Designing an antibody Fv against a yeast protease propeptide/inhibitor

How can an antibody cover exposed hydrophobic side chains while satisfying the charges beside them? This site on a protease propeptide/inhibitor from Saccharomycetales poses that problem: its strands and loops present leucine, phenylalanine and isoleucine among acidic groups, an arginine and open backbone. All structures and binding effects here come from a computer model's assessment of the interface, not from measurement.

Target sequence: MSQPSKSSFIFRCKESTGDEELSKLKQDVVGKGGTITHEYTLFKGFAATLPEDSVTALEEHPHIEAVEKDQEVKIQ

Starting design: VH: EVQLVQSGPELKKPGASVKVSCKASGYSSTDLDMNWVRQAPGQGLEWMGWILSGGSRPTYADDFKGRFVFSLDTSVSTAYLQISSLKAEDTAVYYCERKQEPDNWGQGTLVTVSS VL: DIQVTQSPSSLSASVGDRVTITCITSTDVGYSLNWYQQKPGKVPKLLISGASSLQPGVPSRFSGSGSGTDFTLTISSLQPEDVATYYCLQIYGFLFTFGQGTKVEIK

Computed backbone of the complex, before any changes:
Amino acid sequence: MSQPSKSSFIFRCKESTGDEELSKLKQDVVGKGGTITHEYTLFKGFAATLPEDSVTALEEHPHIEAVEKDQEVKIQ
Amino acid sequence: EVQLVQSGPELKKPGASVKVSCKASGYSSTDLDMNWVRQAPGQGLEWMGWILSGGSRPTYADDFKGRFVFSLDTSVSTAYLQISSLKAEDTAVYYCERKQEPDNWGQGTLVTVSS
Amino acid sequence: DIQVTQSPSSLSASVGDRVTITCITSTDVGYSLNWYQQKPGKVPKLLISGASSLQPGVPSRFSGSGSGTDFTLTISSLQPEDVATYYCLQIYGFLFTFGQGTKVEIK
Repeated sequence: MSQPSKSSFIFRCKESTGDEELSKLKQDVVGKGGTITHEYTLFKGFAATLPEDSVTALEEHPHIEAVEKDQEVKIQ
Repeated sequence: EVQLVQSGPELKKPGASVKVSCKASGYSSTDLDMNWVRQAPGQGLEWMGWILSGGSRPTYADDFKGRFVFSLDTSVSTAYLQISSLKAEDTAVYYCERKQEPDNWGQGTLVTVSS
Repeated sequence: DIQVTQSPSSLSASVGDRVTITCITSTDVGYSLNWYQQKPGKVPKLLISGASSLQPGVPSRFSGSGSGTDFTLTISSLQPEDVATYYCLQIYGFLFTFGQGTKVEIK
């Protein structure tokens, strides 16, 4: 069975986001096939893995401030 | 008790390297999300960047891309700042910091670069 | 790059005075701005997060307001222990920027 590839993303939420809105946003990510992998303390945000083709709609979510794709560092 | 304890002061010559450590204790989570902040003598605070335990690599402010490298060793709950090819203008206090309630700052590490 | 301009760079006021410090960001940062206090010889301390949320243990004479590009820290009645340098930090997105700082002294 073929599935879209998944990548890791960092989601930065607006600082005005309440706890209920943050919880619903994480549920929406899970509903799009994502898995929450980390919740940050330095800012309101979380990391998740999800299909790359699902991320575009989330970038426009009213509580999302920014999204950054996780990048691997290679040792030469 | 939540604490960030940094390594002691360093006196270095230009061209040398230094590695500052920041050990976290008393936190209830395993993450080591960490800001690094510089303050040159008599100057203001400069945000250098951050490293996230769940992220793929550190983020650096433009002025700190190149010679500055953040890293984590989660097995010993320690964040590191390495500065290579030290210059006199790198003389400063370097802080590690986590935002929590209350916020938590390391005590600072003075790095002095002098001929 | 989001630039942050803090003003004034220094001020001198009497005990009991109302003190106002401003930060202006080059682009809209919503509420993503923190205020820090650094007393002489001490490490910085977070006073206000998210533009207006007062941190535990911070005296109620401190308040923060604003959103978007214009932010204000107010000390309603300056006390001797408030002698410090104050910094704002914009925390929008993934790249943060401190203001230059405001040194507050008692005259």

The prefixes H: and L: mark the antibody's heavy and light chains, and target residues have no prefix. Numbering is sequential along each chain.

1. What happens when the starting design receives H:D33E in CDR-H1 and L:S32R in CDR-L1? Result: The variant is predicted to bind worse. H:E33 adds hydrogen bonds to T41 and L42, while L:R32 replaces a hydrogen bond to E65 with salt bridges to E15 and E65. It also brings positive charge near R12, which may outweigh these gains, although neither mutation is isolated.

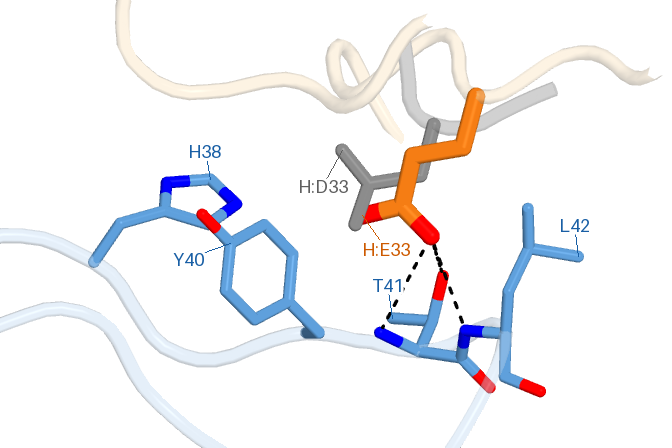
H:D33E beside Y40, T41 and L42, with the old side chain gray, the new one orange and target residues blue. These views use one predicted model apiece and draw its polar contacts as dashes; the text goes by what most predictions agree on, which may be fewer bonds.

2. How do two glutamines fare, H:L52Q in CDR-H2 and L:G93Q in CDR-L3? Result: The calculation strongly disfavors them. Originally, H:L52 lies against Y40 and F43, and the L:G93 backbone hydrogen-bonds to R12 and E65. The variant cannot be placed reliably, so a poor match between a polar amide and those aromatic rings is only a plausible explanation.

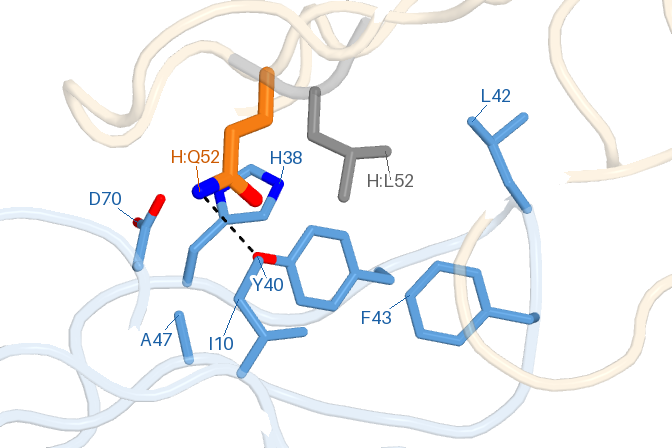
H:L52Q among target residues including Y40, L42 and F43.

3. What about L:S32N together with L:F96L in CDR-L3? Result: This pair is disfavored by the calculation. L:N32 keeps the hydrogen bond to E65, and L:L96 grazes R12 where phenylalanine also grazed F43. Although H:D31 gains contact with T41, L:I91 loses E15 and L:G93 loses its bond to E65, suggesting a less well seated CDR-L3.

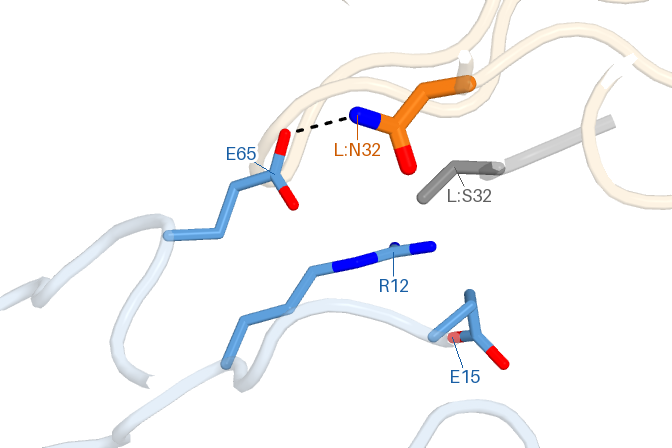
L:S32N with R12, E15 and E65.

4. What does L:G93Q do alone? Result: It is predicted to bind worse than the start, which remains the best design so far. Glutamine preserves the backbone bonds to R12 and E65 and adds packing against E65 and A66. These contacts do not explain the decline.

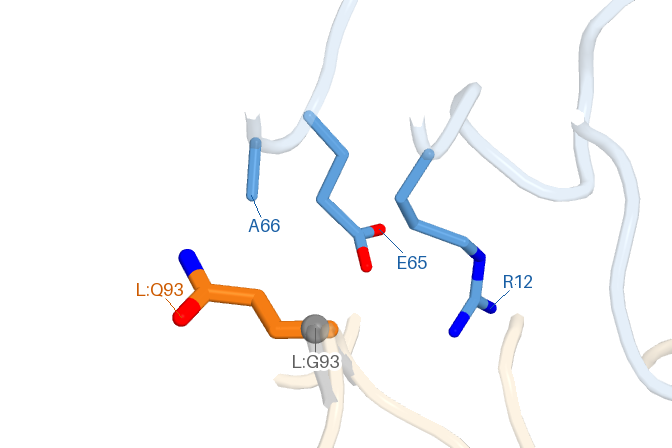
L:G93Q with R12, E65 and A66.

5. What follows from H:G55V in CDR-H2 combined with L:S32D? Result: The calculation favors this variant, and both mutations carry forward. Where glycine only brushed Y40 and D70, valine rests on hydrophobic I10. L:D32 exchanges serine's bond to E65 for a salt bridge with R12 and a hydrogen bond to the E15 backbone, despite the nearby negative charge of E65. H:D31 and H:D33 also gain hydrogen bonds. Either mutation could supply the benefit.

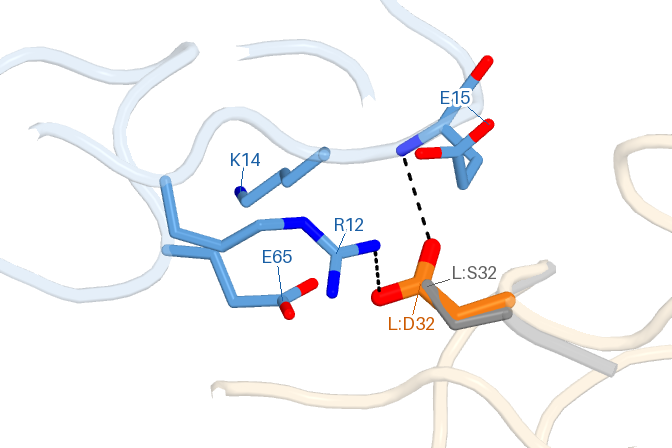
L:S32D with R12, K14, E15 and E65.

6. What if L:D32S restores serine while L:I91F enlarges a CDR-L3 side chain? Result: Predicted binding is worse than for the best design so far. L:F91 keeps isoleucine's contacts and adds packing against R12, but the salt bridge from L:D32 to R12 becomes a neutral side chain's hydrogen bond. Extra bulk may not compensate for lost charge pairing.

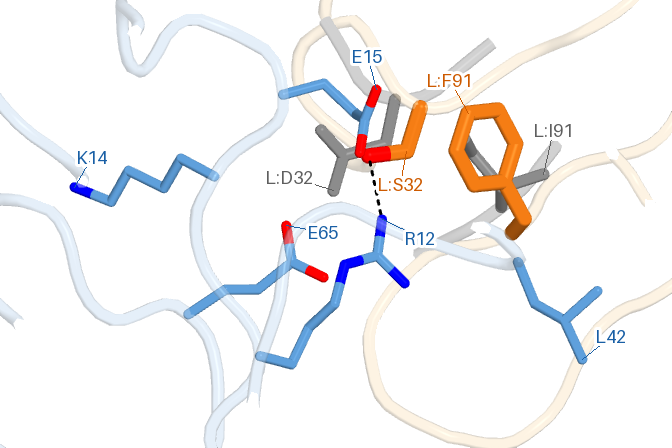
L:D32S and L:I91F near R12, E15 and E65.

7. How does CDR-H3 respond to H:K99L? Result: The mutation is strongly disfavored by the calculation. Leucine meets L42, but the backbone hydrogen bond from H:K99 to T41 disappears. H:R98 picks up T41, while H:D33 loses its bonds to it and H:D31 its bond to E39. Lysine may help organize this polar region.

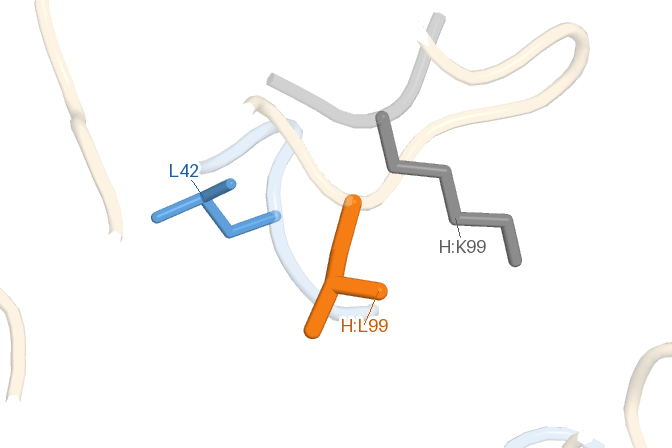
H:K99L beside L42, with the old binder laid onto the new pose.

8. What comes of two smaller side chains, L:I91G and L:F96V? Result: The variant is predicted to bind far worse. L:G91 retains the backbone bond to R12 but gives up packing against E15, and L:V96 no longer reaches F43. L:D32 also loses its salt bridge and sits near the like charge of E15. The larger residues probably support the arrangement around R12.

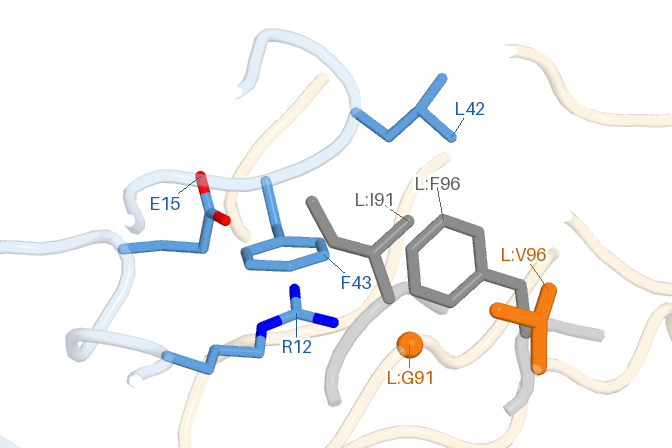
L:I91G and L:F96V with R12, E15, L42 and F43.

9. Where do H:S53L and H:S56T, both in CDR-H2, lead? Result: Predicted binding is about unchanged, and neither is kept. Backbone bonds to Y40 and D70 persist. Leucine gains contact with H38 as H:D31 loses it, and threonine leans on Q71 instead of hydrogen-bonding to its backbone. Gains and losses appear to cancel.

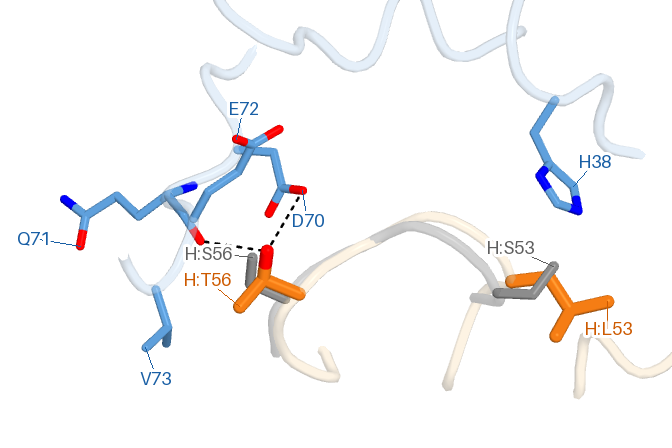
H:S53L and H:S56T near H38, D70 and Q71.

10. What is the effect of L:Y92L in CDR-L3? Result: Far worse binding is predicted. Tyrosine lies against E65, whereas the leucine variant has no dependable modelled placement. The ring or its hydroxyl may support the loop, but there are no new contacts to confirm this.

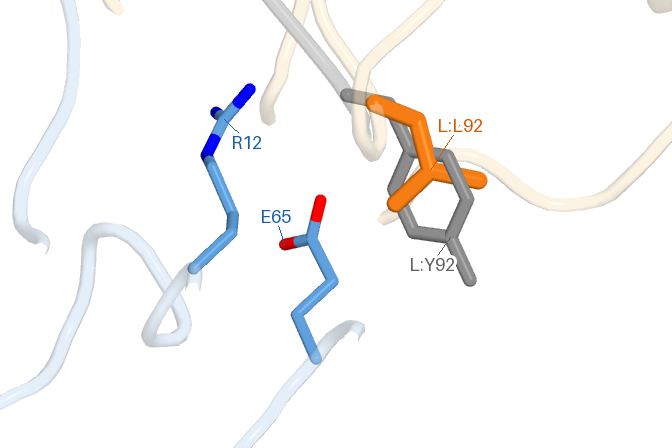
L:Y92L with R12 and E65.

11. And an aromatic ring in CDR-H3, through H:K99Y? Result: The calculation disfavors it by a wide margin. Tyrosine keeps the backbone bond to T41 and adds packing there, so the contacts leave the loss unexplained. Since leucine also fares badly, lysine's charge or unbranched flexibility may be what matters.

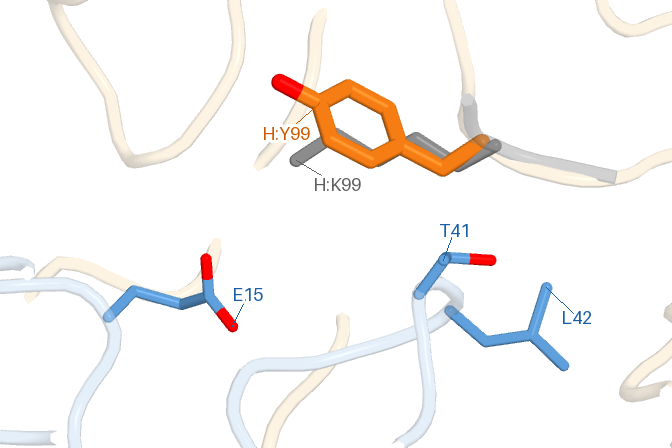
H:K99Y with E15, T41 and L42.

12. How does H:V55W fare alongside L:F94K in CDR-L3? Result: The pair is predicted to bind much worse. Tryptophan spreads beyond I10 to S8, F9 and E68 through D70. Lysine, however, only skims R12 and E68, where phenylalanine covered I10, R12, A66 and E68. The L:D32 salt bridge and L:G93 backbone bonds vanish too. Losing the phenylalanine is a likely cause, though tryptophan's bulk could contribute.

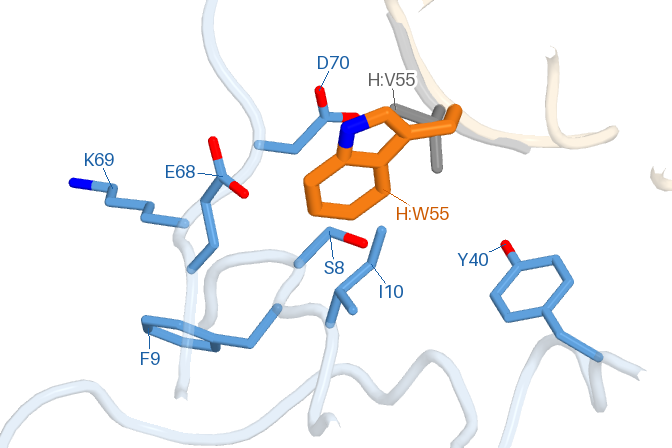
H:V55W among target residues including S8, I10, E68 and D70.

13. What happens when H:M34V in CDR-H1 accompanies L:G93Q? Result: Favored by the calculation, this variant becomes the best design so far. H:V34, like methionine, hardly reaches L42. L:Q93 again keeps the backbone bonds and adds packing against E65 and A66, while H:W50 loses contact with F43. Glutamine alone is disfavored in variant 4, so the gain may reflect H:M34V or a setting that now includes H:V55 and L:D32.

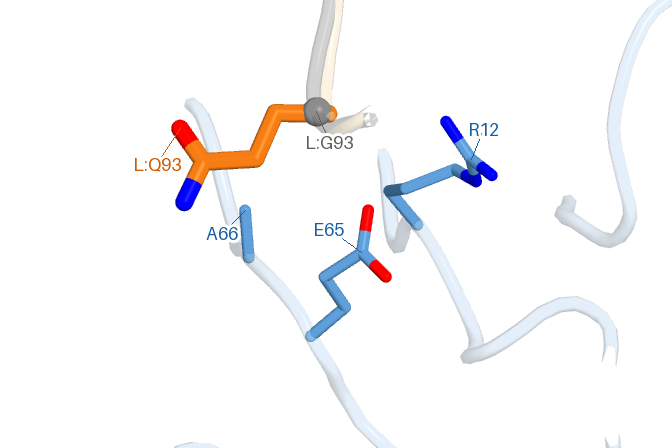
L:G93Q beside R12, E65 and A66.

14. What does a smaller ring do in CDR-H2, with H:W50F? Result: It is predicted to bind better and is carried forward. Tryptophan contacts only L42 in the preceding design, while phenylalanine nestles against both L42 and F43. This single mutation earns the credit, probably because its compact ring fits the hydrophobic pair more closely.

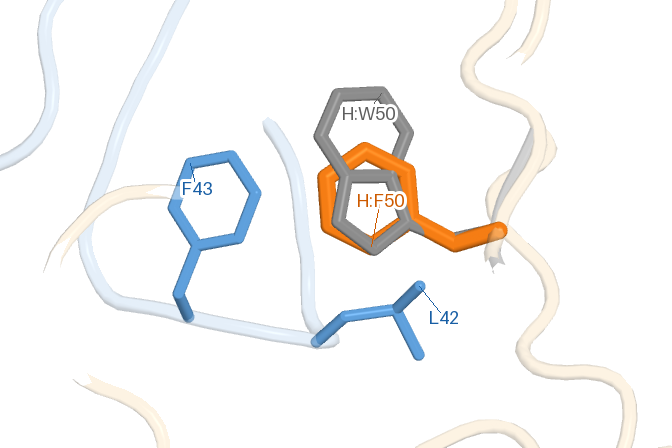
H:W50F with L42 and F43.

15. What if H:V55G and L:Q93G bring back both glycines? Result: The calculation disfavors the reversal. Packing against I10, E65 and A66 is lost at these positions, though the L:G93 backbone bonds remain, and H:D33 lets go of T41. The side chains seem useful as a pair here, but their shares cannot be separated.

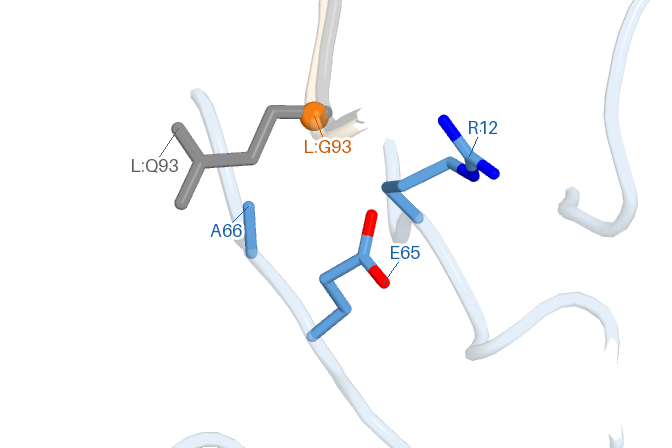
L:Q93G with R12, E65 and A66.

16. What follows when H:D33V and L:D32Q replace two aspartates? Result: The variant is predicted to bind far worse. Valine cannot make the side-chain hydrogen bonds that H:D33 offers T41 and L42, and glutamine cannot form the L:D32 salt bridge to R12. Either loss could matter, but the modelled complex is too uncertain to show new contacts.

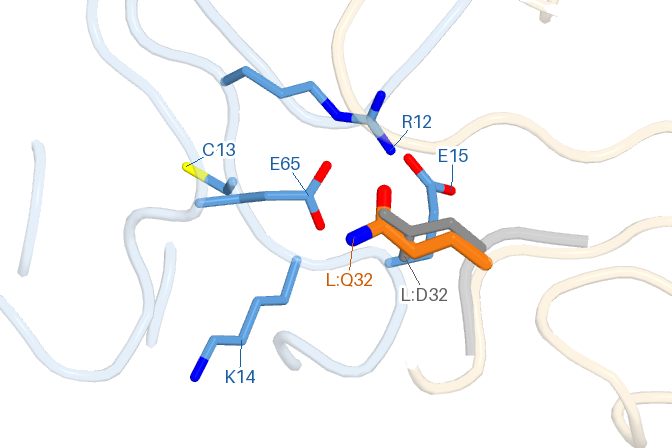
L:D32Q near R12, E15 and E65, with the variant laid onto the earlier design's pose.

The overall best is variant 14, carrying H:M34V, H:W50F, H:G55V, L:S32D and L:G93Q. It is predicted to bind far better than the start, with a confidently modelled interface.

Final design: VH: EVQLVQSGPELKKPGASVKVSCKASGYSSTDLDVNWVRQAPGQGLEWMGFILSGVSRPTYADDFKGRFVFSLDTSVSTAYLQISSLKAEDTAVYYCERKQEPDNWGQGTLVTVSS VL: DIQVTQSPSSLSASVGDRVTITCITSTDVGYDLNWYQQKPGKVPKLLISGASSLQPGVPSRFSGSGSGTDFTLTISSLQPEDVATYYCLQIYQFLFTFGQGTKVEIK

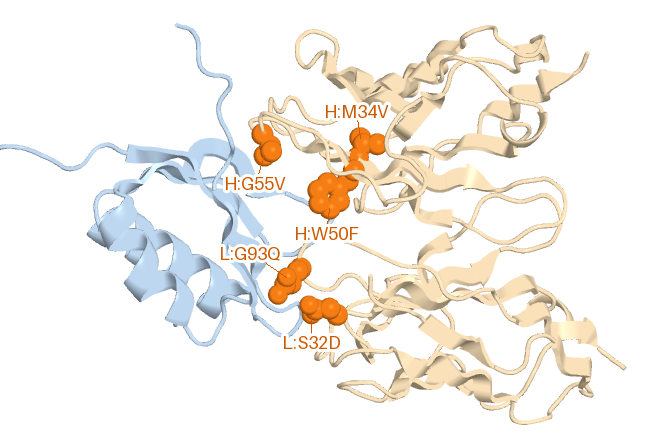
The final complex, with the target pale blue, the binder pale orange and side chains that differ from the start as orange spheres.

What, then, does this target want from a binder? The predictions favor fitted hydrophobic cover: H:F50 on L42 and F43, H:L52 on Y40 and F43, and H:V55 and L:F94 on I10. Beside it they favor short acids, with H:D33 bonding to the T41–L42 loop and L:D32 pairing with R12. CDR-L3 supplies backbone bonds to R12 and E65, while the value of L:Q93 is uncertain and may depend on its surroundings. Single mutations support phenylalanine at H:50, lysine at H:99 and tyrosine at L:92; the other preferences are inferred from paired changes.

The predictions argue against placing positive charge beside R12, neutralizing the two acids, making H:L52 or L:F94 polar, and shrinking L:I91 and L:F96 together. Added contacts alone do not ensure better predicted binding.